# Antibody Fv designs against SH3 domain-binding glutamic acid-rich-like protein

The target is SH3 domain-binding glutamic acid-rich-like protein from Neobatrachia.

Target sequence: MVTRVYTASSSCSTTIKKQQQELMQYLESHNIDCEIVDITMSEEQKQWMYKNIPKDKWPKQGRPLPPQIFNDETYCGDYNAFFEAKESNTVSSFLRIKAK

Starting Fv, numbered sequentially along each chain: VH: EVQLVQSGAEVKKPGSSVKVSCKASGGTFSNYMISWVRQAPGQGLEWMGAIFVQFDAENYAQKFQGRVTITADESTSTAYMELSSLRSEDTAVYYCARVVLGEDNVEYWGQGTLVTVSS VL: NFMLTQPHSVSESPGKTVTISCTRSSGGIGFTDVQWYQQRPGSAPTTVIYEDNKRPSGVPDRFSGSIDSSSNSASLTISGLKTEDEADYYCQSDDIPTVAPVFGGGTKLTVL

Modelled complex:
Amino acid sequence: MVTRVYTASSSCSTTIKKQQQELMQYLESHNIDCEIVDITMSEEQKQWMYKNIPKDKWPKQGRPLPPQIFNDETYCGDYNAFFEAKESNTVSSFLRIKAK
Amino acid sequence: EVQLVQSGAEVKKPGSSVKVSCKASGGTFSNYMISWVRQAPGQGLEWMGAIFVQFDAENYAQKFQGRVTITADESTSTAYMELSSLRSEDTAVYYCARVVLGEDNVEYWGQGTLVTVSS
Amino acid sequence: NFMLTQPHSVSESPGKTVTISCTRSSGGIGFTDVQWYQQRPGSAPTTVIYEDNKRPSGVPDRFSGSIDSSSNSASLTISGLKTEDEADYYCQSDDIPTVAPVFGGGTKLTVL
């Protein structure tokens, strides 16, 4: 099982860049192995991401924004869900991994 | 050299829709994030939503969800904002603004489009 | 999910220095970038400060931005004030979880 983070390396939003940096720094500092998937480098990976985010997790209007977090092929959530998990000290549960 | 040129002023009846265009010149349009911000007379700036052209994704302010649709046409380097079910409170100047990746991340603004909703 | 509070108006004489505050209601001001926009009557806004303290090309160096974490606020400082600086000024910062920009209410600067 591997944490996969779908990112946009050439984003026009400094907020999305900071979200992605925060997420990756958290995973590194907690020794959580992850695979980074850059949706700006692969249309196929971008389309896979959209197809595999459950429809009830999509915004009411528009498409999901990066970063998006998976455990293998199972959806964990977006940055807002990760942020809420951090605030409630439930990140291991959010990532579907065992707590250290 | 970076310009955003918006469509002209419009007068609309309540209950109708308006579609404002924002044509970008300079740079690579697919790298743009285009925001739409409105300003009612004598009021402040109010963000409506944005489109991230490079990954074809939109983000909308909750106040406007269901009434606003933001799109982009890469072949013409033009973004659009459509607001439906217009009310008199929607009378405002509508601005597009953009940020370009990899440069100074400065937001550049279009000239604005006055939309007047009158009965 | 936060507010940015600016004074409604400020005034100062030509040649003096003015500071416009922008106070964030919740969450840390230092966790996201702050932009400042100038809007003259009848014109579109223009960026005078981005990323807390950076000036776009063509903006005079008498415009400066700063962050004060202890008061959870950002400031726009205009030194050597000129009559052409008379405008409305808006701060802006993003709500990081939702990627939604939040604008301050705006400050009318009058140069007497």

All structures and binding effects here are computed rather than measured, and they may be mistaken.

## 1. VH Tyr32→Ile + VH Phe52→Val

VH Tyr32 in CDR-H1 grazes target Cys12, while VH Phe52 in CDR-H2 rests against target Ile16 and Leu65. Should both substitutions be adopted, the target is predicted to be held far more weakly than by the starting Fv. No reliable pose emerges. Valine may be too short to reach the hydrophobic pair, though the two effects are not separated.

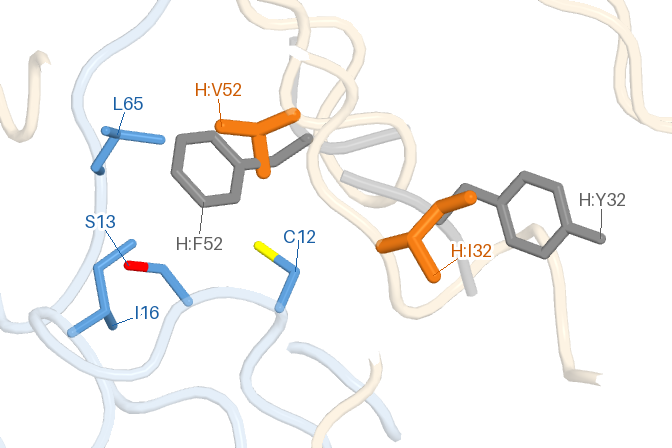
VH Tyr32→Ile + VH Phe52→Val near target Cys12, Ile16 and Leu65, with old side chains gray, new ones orange and target residues blue. Here and below, any dashes link polar atoms that lie close in one sampled model; the discussion ignores those that don't recur across predictions.

## 2. VH Tyr32→Ser

VH Tyr32, at the edge of target Cys12, now changes alone. Following this substitution, the binder is expected to bind far more tightly, and it becomes the best design so far. Serine also only grazes Cys12, but VH Asp56 gains packing with target Arg63, and VH Glu58 gains a salt bridge and hydrogen bond there, while some packing elsewhere disappears. Removing the ring may let the Fv settle toward Arg63.

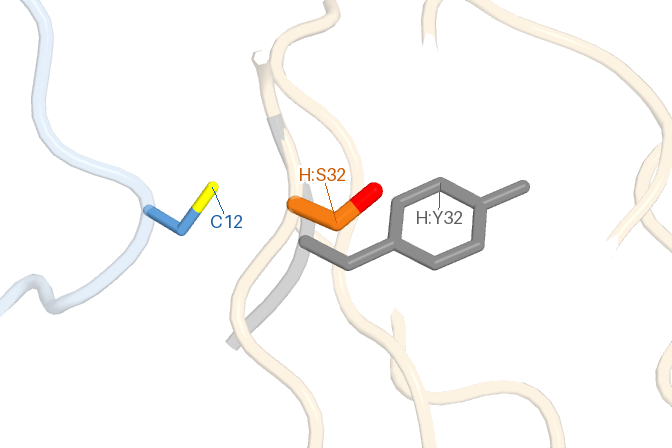
VH Tyr32→Ser beside target Cys12.

## 3. VL Thr32→Asp

VL Thr32 in CDR-L1 lightly contacts target Thr15 and Lys18. Given aspartate, the binder is predicted to bind worse, so threonine stays. The new carboxylate hydrogen-bonds to Thr15 and pairs with Lys18, but VL Asp33 loses its hydrogen bond to target Thr14. Crowding and desolvating adjacent acids may cost more than the new bonds return.

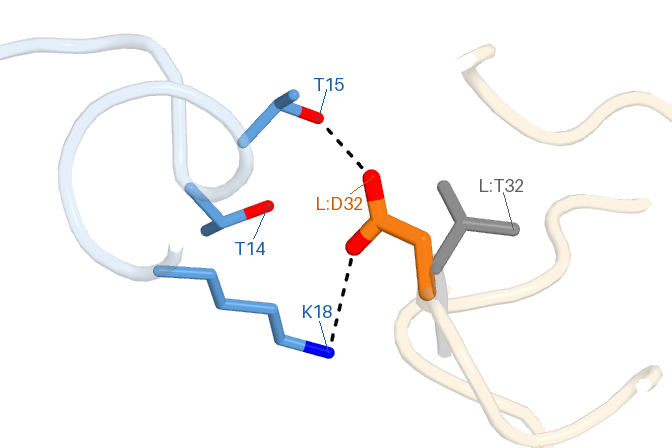
VL Thr32→Asp near target Thr14, Thr15 and Lys18.

## 4. VH Phe52→Ile + VH Asp56→Glu

VH Phe52 covers target Ile16 and Leu65. VH Asp56, also in CDR-H2, forms a salt bridge with target Arg63 and backbone hydrogen bonds to it and Tyr50. Should this pair be adopted, the modelled hold on the target will be far weaker, so neither is kept. Glutamate preserves the salt bridge, but isoleucine only skims the hydrophobic patch, making the missing ring the likelier cause.

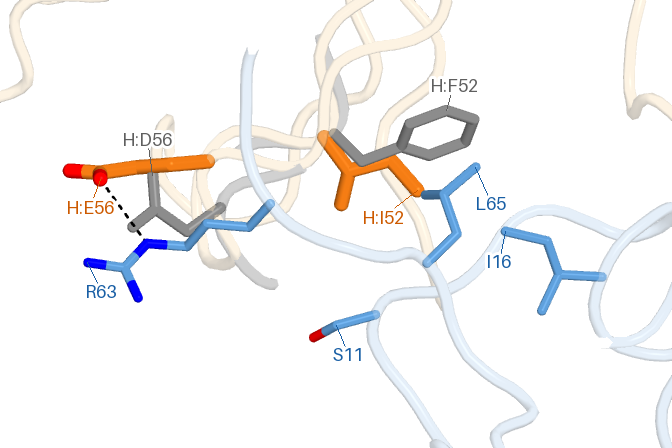
VH Phe52→Ile + VH Asp56→Glu near target Ile16, Arg63 and Leu65, with the old binder laid onto the new pose.

## 5. VH Leu101→Arg

VH Leu101 in CDR-H3 lies against target Ser10. Following the change to arginine, the binder is predicted to bind less tightly, and leucine is retained. Arginine makes the same contact, so the contacts do not explain the decline. An unpaired charge at the interface is one possibility.

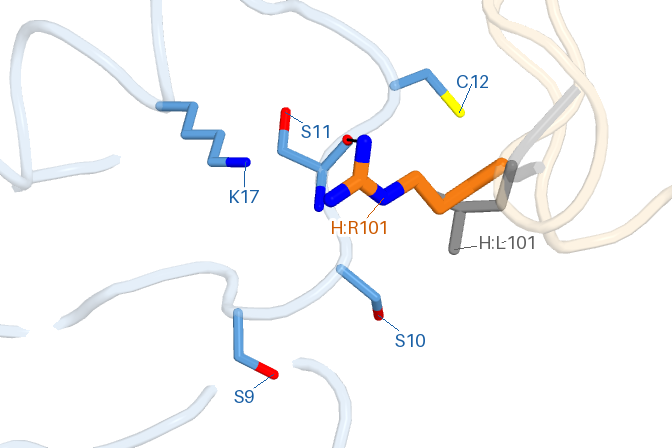
VH Leu101→Arg near target Ser10, Cys12 and Lys17.

## 6. VH Asn31→Pro

VH Asn31 in CDR-H1 brushes target Cys12. If the binder is given proline, it is expected to bind worse, so asparagine stays. The local contact is unchanged, but the VH Asp56 packing and VH Glu58 hydrogen bond gained at target Arg63 in design 2 are lost. Proline's constrained backbone may alter how the Fv sits.

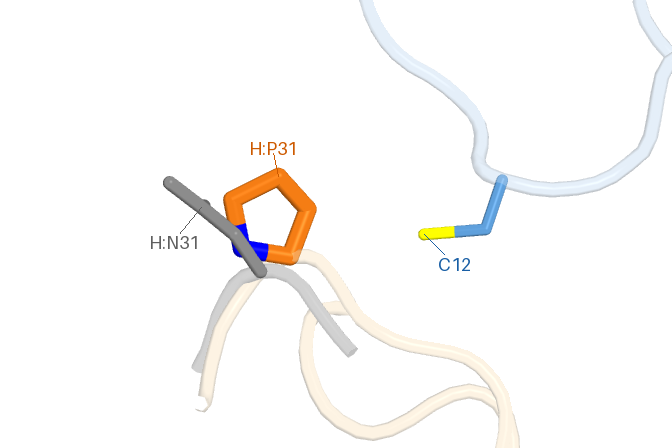
VH Asn31→Pro beside target Cys12.

## 7. VL Asp94→His

VL Asp94 in CDR-L3 sits against target Thr15 and hydrogen-bonds to it. Should histidine be adopted, the target is predicted to be held much more weakly, and the substitution is dropped. The complex cannot be placed with confidence. The bulkier ring probably cannot reproduce aspartate's short polar contact.

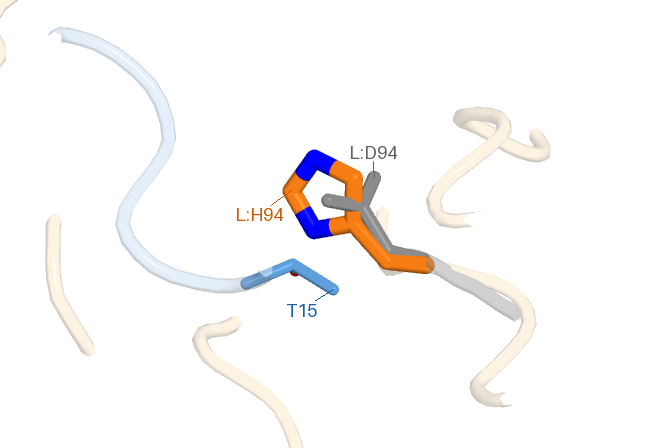
VL Asp94→His beside target Thr15, with the variant laid onto the earlier design's pose.

## 8. VH Phe55→Glu + VH Ala57→Gln

In CDR-H2, VH Phe55 nestles among target Ala8, Ile39 and Pro66, while VH Ala57 skirts target Tyr50 and Arg63 through Leu65. Following both substitutions, computed binding is far less tight, and neither is carried forward. There is no dependable pose. A charge in a hydrophobic site is a plausible cause, although the larger glutamine could also interfere.

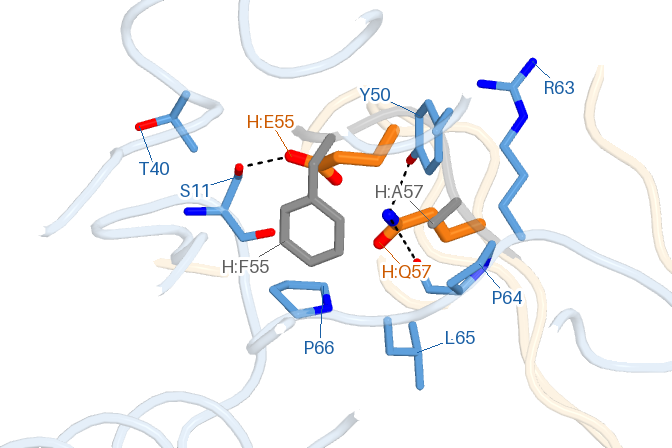
VH Phe55→Glu + VH Ala57→Gln near target Tyr50, Arg63, Leu65 and Pro66.

## 9. VH Gln54→Thr

VH Gln54 in CDR-H2 hydrogen-bonds to the target backbone at Ser10 and Cys12 and leans on Ser11 and Cys12. Given threonine, the binder is predicted to bind better, making this the best design so far. Threonine keeps the Ser10 bond and packs there too, giving up the other contacts. A shorter, less flexible side chain may lose less freedom on binding.

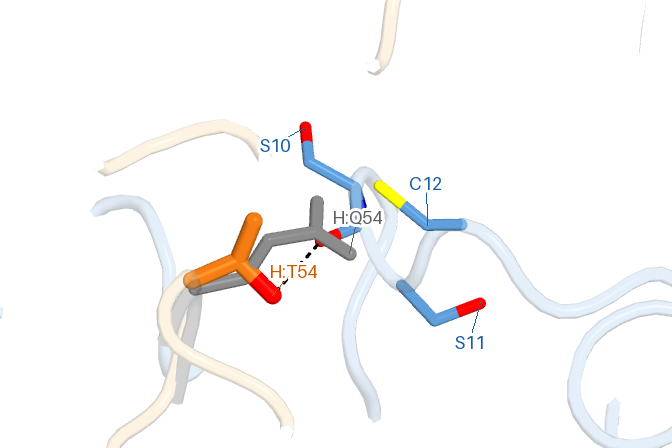
VH Gln54→Thr beside target Ser10, Ser11 and Cys12.

## 10. VH Phe52→Ser

VH Phe52, over target Ile16 and Leu65, is replaced on its own. Should serine be adopted, the expected hold on the target will be far weaker, so the ring stays. No trustworthy pose results. Together with designs 1 and 4, this suggests that the patch needs a broad hydrophobic face.

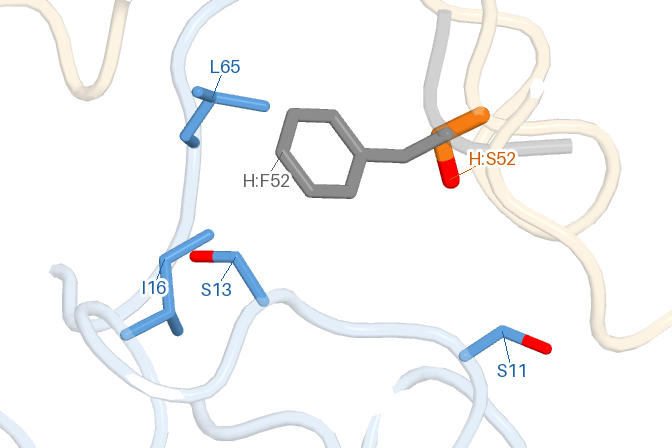
VH Phe52→Ser near target Ser11, Ser13, Ile16 and Leu65.

## 11. VH Val53→Leu + VL Ile96→Phe

VH Val53 in CDR-H2 makes no consistent target contact. VL Ile96 in CDR-L3 touches target Tyr79 and bonds through its backbone to target Gln19. Following these substitutions, the binder is predicted to bind more tightly, and both enter the best design so far.

Leucine still has no regular partner, whereas phenylalanine adds packing with target Thr15, Lys18 and Gln19. VH Phe55 also reaches target Ile16 and Leu65, and VH Asp56 moves its salt bridge from target Arg63 to Lys46. Wider helix coverage, an adjusted CDR-H2 or both could account for the gain.

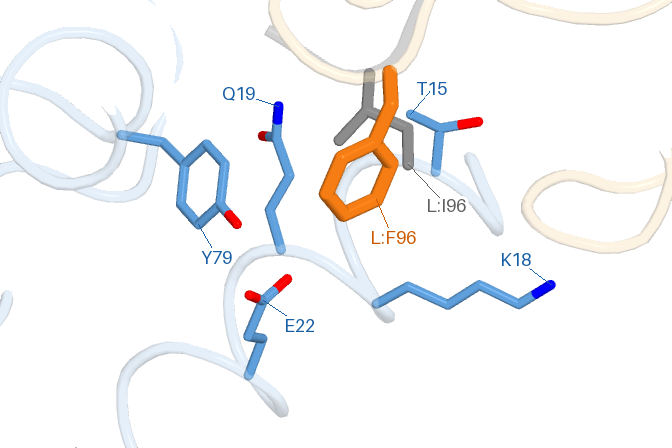
VL Ile96→Phe near target Thr15, Lys18, Gln19 and Tyr79.

## 12. VH Phe55→Ile + VL Phe96→Ile

VH Phe55 contacts target Ala8, Ser11, Ile16, Ile39, Leu65 and Pro66, and VL Phe96 spans target Thr15, Lys18, Gln19 and Tyr79. If given both isoleucines, the binder is expected to bind about the same, and the phenylalanines remain. Packing shrinks to Ile39 and Pro66 for VH Ile55 and to Tyr79 for VL Ile96, with both backbone hydrogen bonds intact. Neither ring appears essential, although opposing effects could cancel.

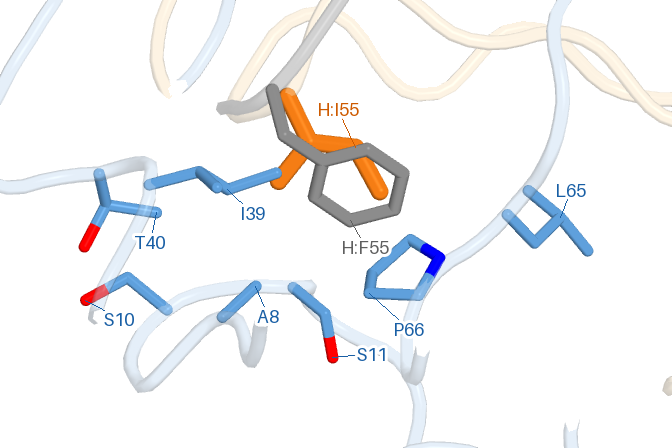
VH Phe55→Ile near target Ala8, Ile39, Leu65 and Pro66.

## 13. VH Phe55→His + VH Leu101→Val

VH Phe55 fills the site around target Ile39 and Pro66, while VH Leu101 meets target Ser10 and Cys12. Should the pair be adopted, the target is predicted to be held far more weakly, so both are set aside. The pose shifts, neither new residue keeps a stable contact, and bonds to target Arg63 are lost. Histidine's polarity and valine's shorter reach could each contribute.

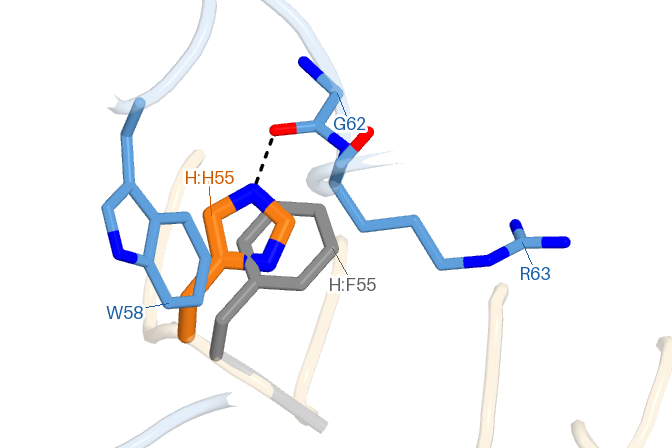
VH Phe55→His with target Trp58, Gly62 and Arg63, the old binder laid onto the new pose.

## 14. VH Val99→Thr

VH Val99 in CDR-H3 rests on target Cys12. Following the change to threonine, modelled binding is about as tight as in the best design so far, which keeps valine. Threonine makes the same contact, suggesting that its similar shape suffices.

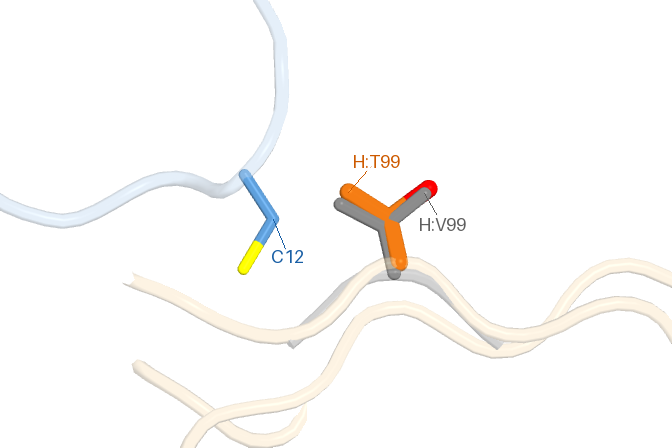
VH Val99→Thr beside target Cys12.

## 15. VH Asp56→Glu

VH Asp56 pairs with target Lys46, lies near the like charge of target Glu43, and makes backbone hydrogen bonds to target Tyr50 and Arg63. Given glutamate, the binder is predicted to bind much the same, so aspartate stays. All these interactions persist. Although the background differs, this further implicates VH Phe52→Ile in design 4.

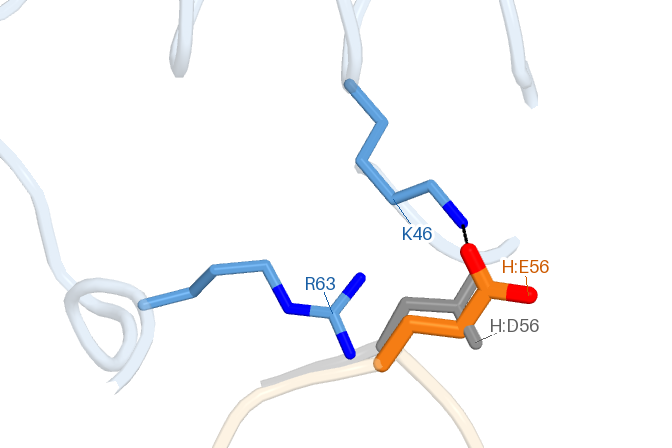
VH Asp56→Glu near target Lys46 and Arg63.

## 16. VH Asp56→Tyr

The same VH aspartate, near target Lys46 and Glu43, gives way to a neutral ring. Should tyrosine be adopted, the target is expected to be held about equally tightly, and aspartate again stays. Tyrosine lies against target Arg63 and keeps the backbone bond to it. That packing and relief from Glu43 repulsion may offset the lost salt bridge.

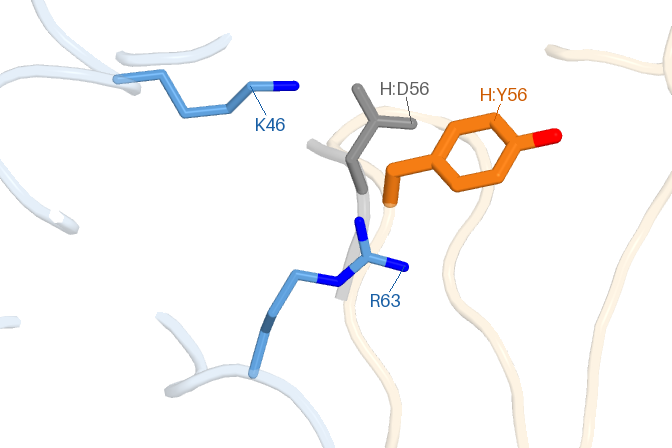
VH Asp56→Tyr near target Lys46 and Arg63.

## 17. VH Glu58→Asp + VL Thr98→Ile

VH Glu58 in CDR-H2 touches target Gly62 and engages target Arg63 through both its backbone and its charge. VL Thr98 in CDR-L3 grazes target Leu65. Following both substitutions, the binder is predicted to bind far less tightly, and neither is kept. Aspartate retains the packing and hydrogen bond but loses the salt bridge, while isoleucine brushes target Thr15, Gln19 and Asn80. The shorter acid probably falls short of the charge, though a disturbed CDR-L3 may share the blame.

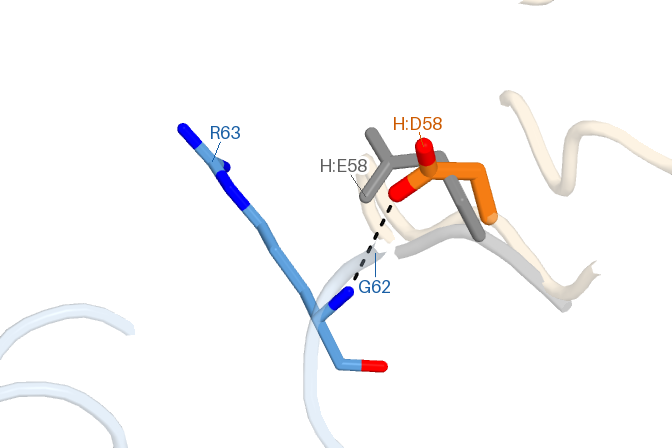
VH Glu58→Asp beside target Gly62 and Arg63.

## 18. VL Val99→Tyr

VL Val99 in CDR-L3 fits among target Thr15, Ile16 and Leu65. If the binder is given tyrosine, it is expected to bind far worse, so valine stays. No convincing pose forms, probably because the space cannot accommodate a large ring.

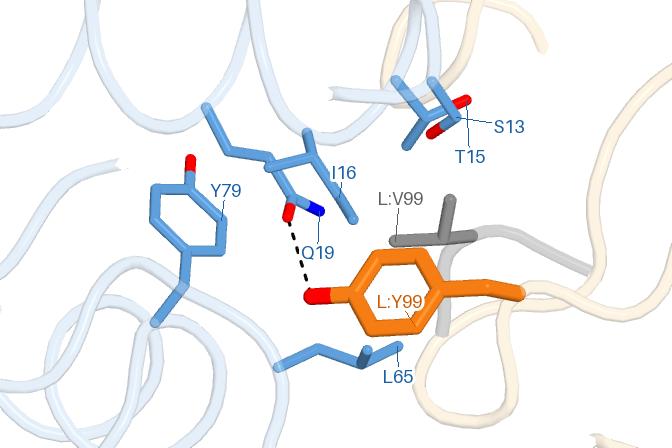
VL Val99→Tyr near target Thr15, Ile16, Leu65 and Tyr79.

## What this target wants from a binder

The best overall is design 11, predicted to bind far better than the starting Fv, with a confidently modelled interface. It carries VH Tyr32→Ser + VH Val53→Leu + VH Gln54→Thr + VL Ile96→Phe.

Final Fv: VH: EVQLVQSGAEVKKPGSSVKVSCKASGGTFSNSMISWVRQAPGQGLEWMGAIFLTFDAENYAQKFQGRVTITADESTSTAYMELSSLRSEDTAVYYCARVVLGEDNVEYWGQGTLVTVSS VL: NFMLTQPHSVSESPGKTVTISCTRSSGGIGFTDVQWYQQRPGSAPTTVIYEDNKRPSGVPDRFSGSIDSSSNSASLTISGLKTEDEADYYCQSDDFPTVAPVFGGGTKLTVL

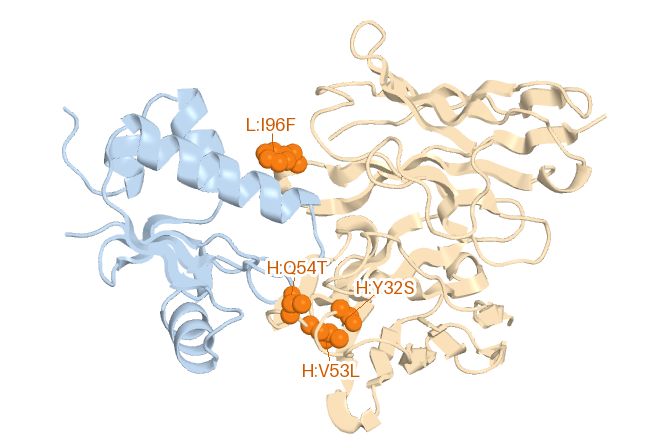
The final complex, with the target pale blue, the binder pale orange and side chains that differ from the start as orange spheres.

The predictions favor an interface carried by CDR-H2 and CDR-L3. Target Ile16 and Leu65 are best covered by the ring of VH Phe52 and the compact VL Val99. VH position 55 appears to need a hydrophobic side chain facing target Ile39 and Pro66. Phenylalanines there and at VL position 96 fare about as well as a pair of isoleucines.

Around this core, they favor a small serine at VH position 32, VH Thr54 and VH Leu101 against target Ser10, VL Asp94 bonded to target Thr15, and probably the full reach of VH Glu58 toward target Arg63. VH position 56 accepts aspartate, glutamate or tyrosine, and VH position 99 accepts valine or threonine.

They disfavor shrinking VH Phe52, putting rings in place of VL Asp94 or VL Val99, proline at VH position 31, arginine at VH position 101 and probably polar residues at VH position 55. They also disfavor aspartate at VL position 32, where an added salt bridge comes with weaker predicted binding.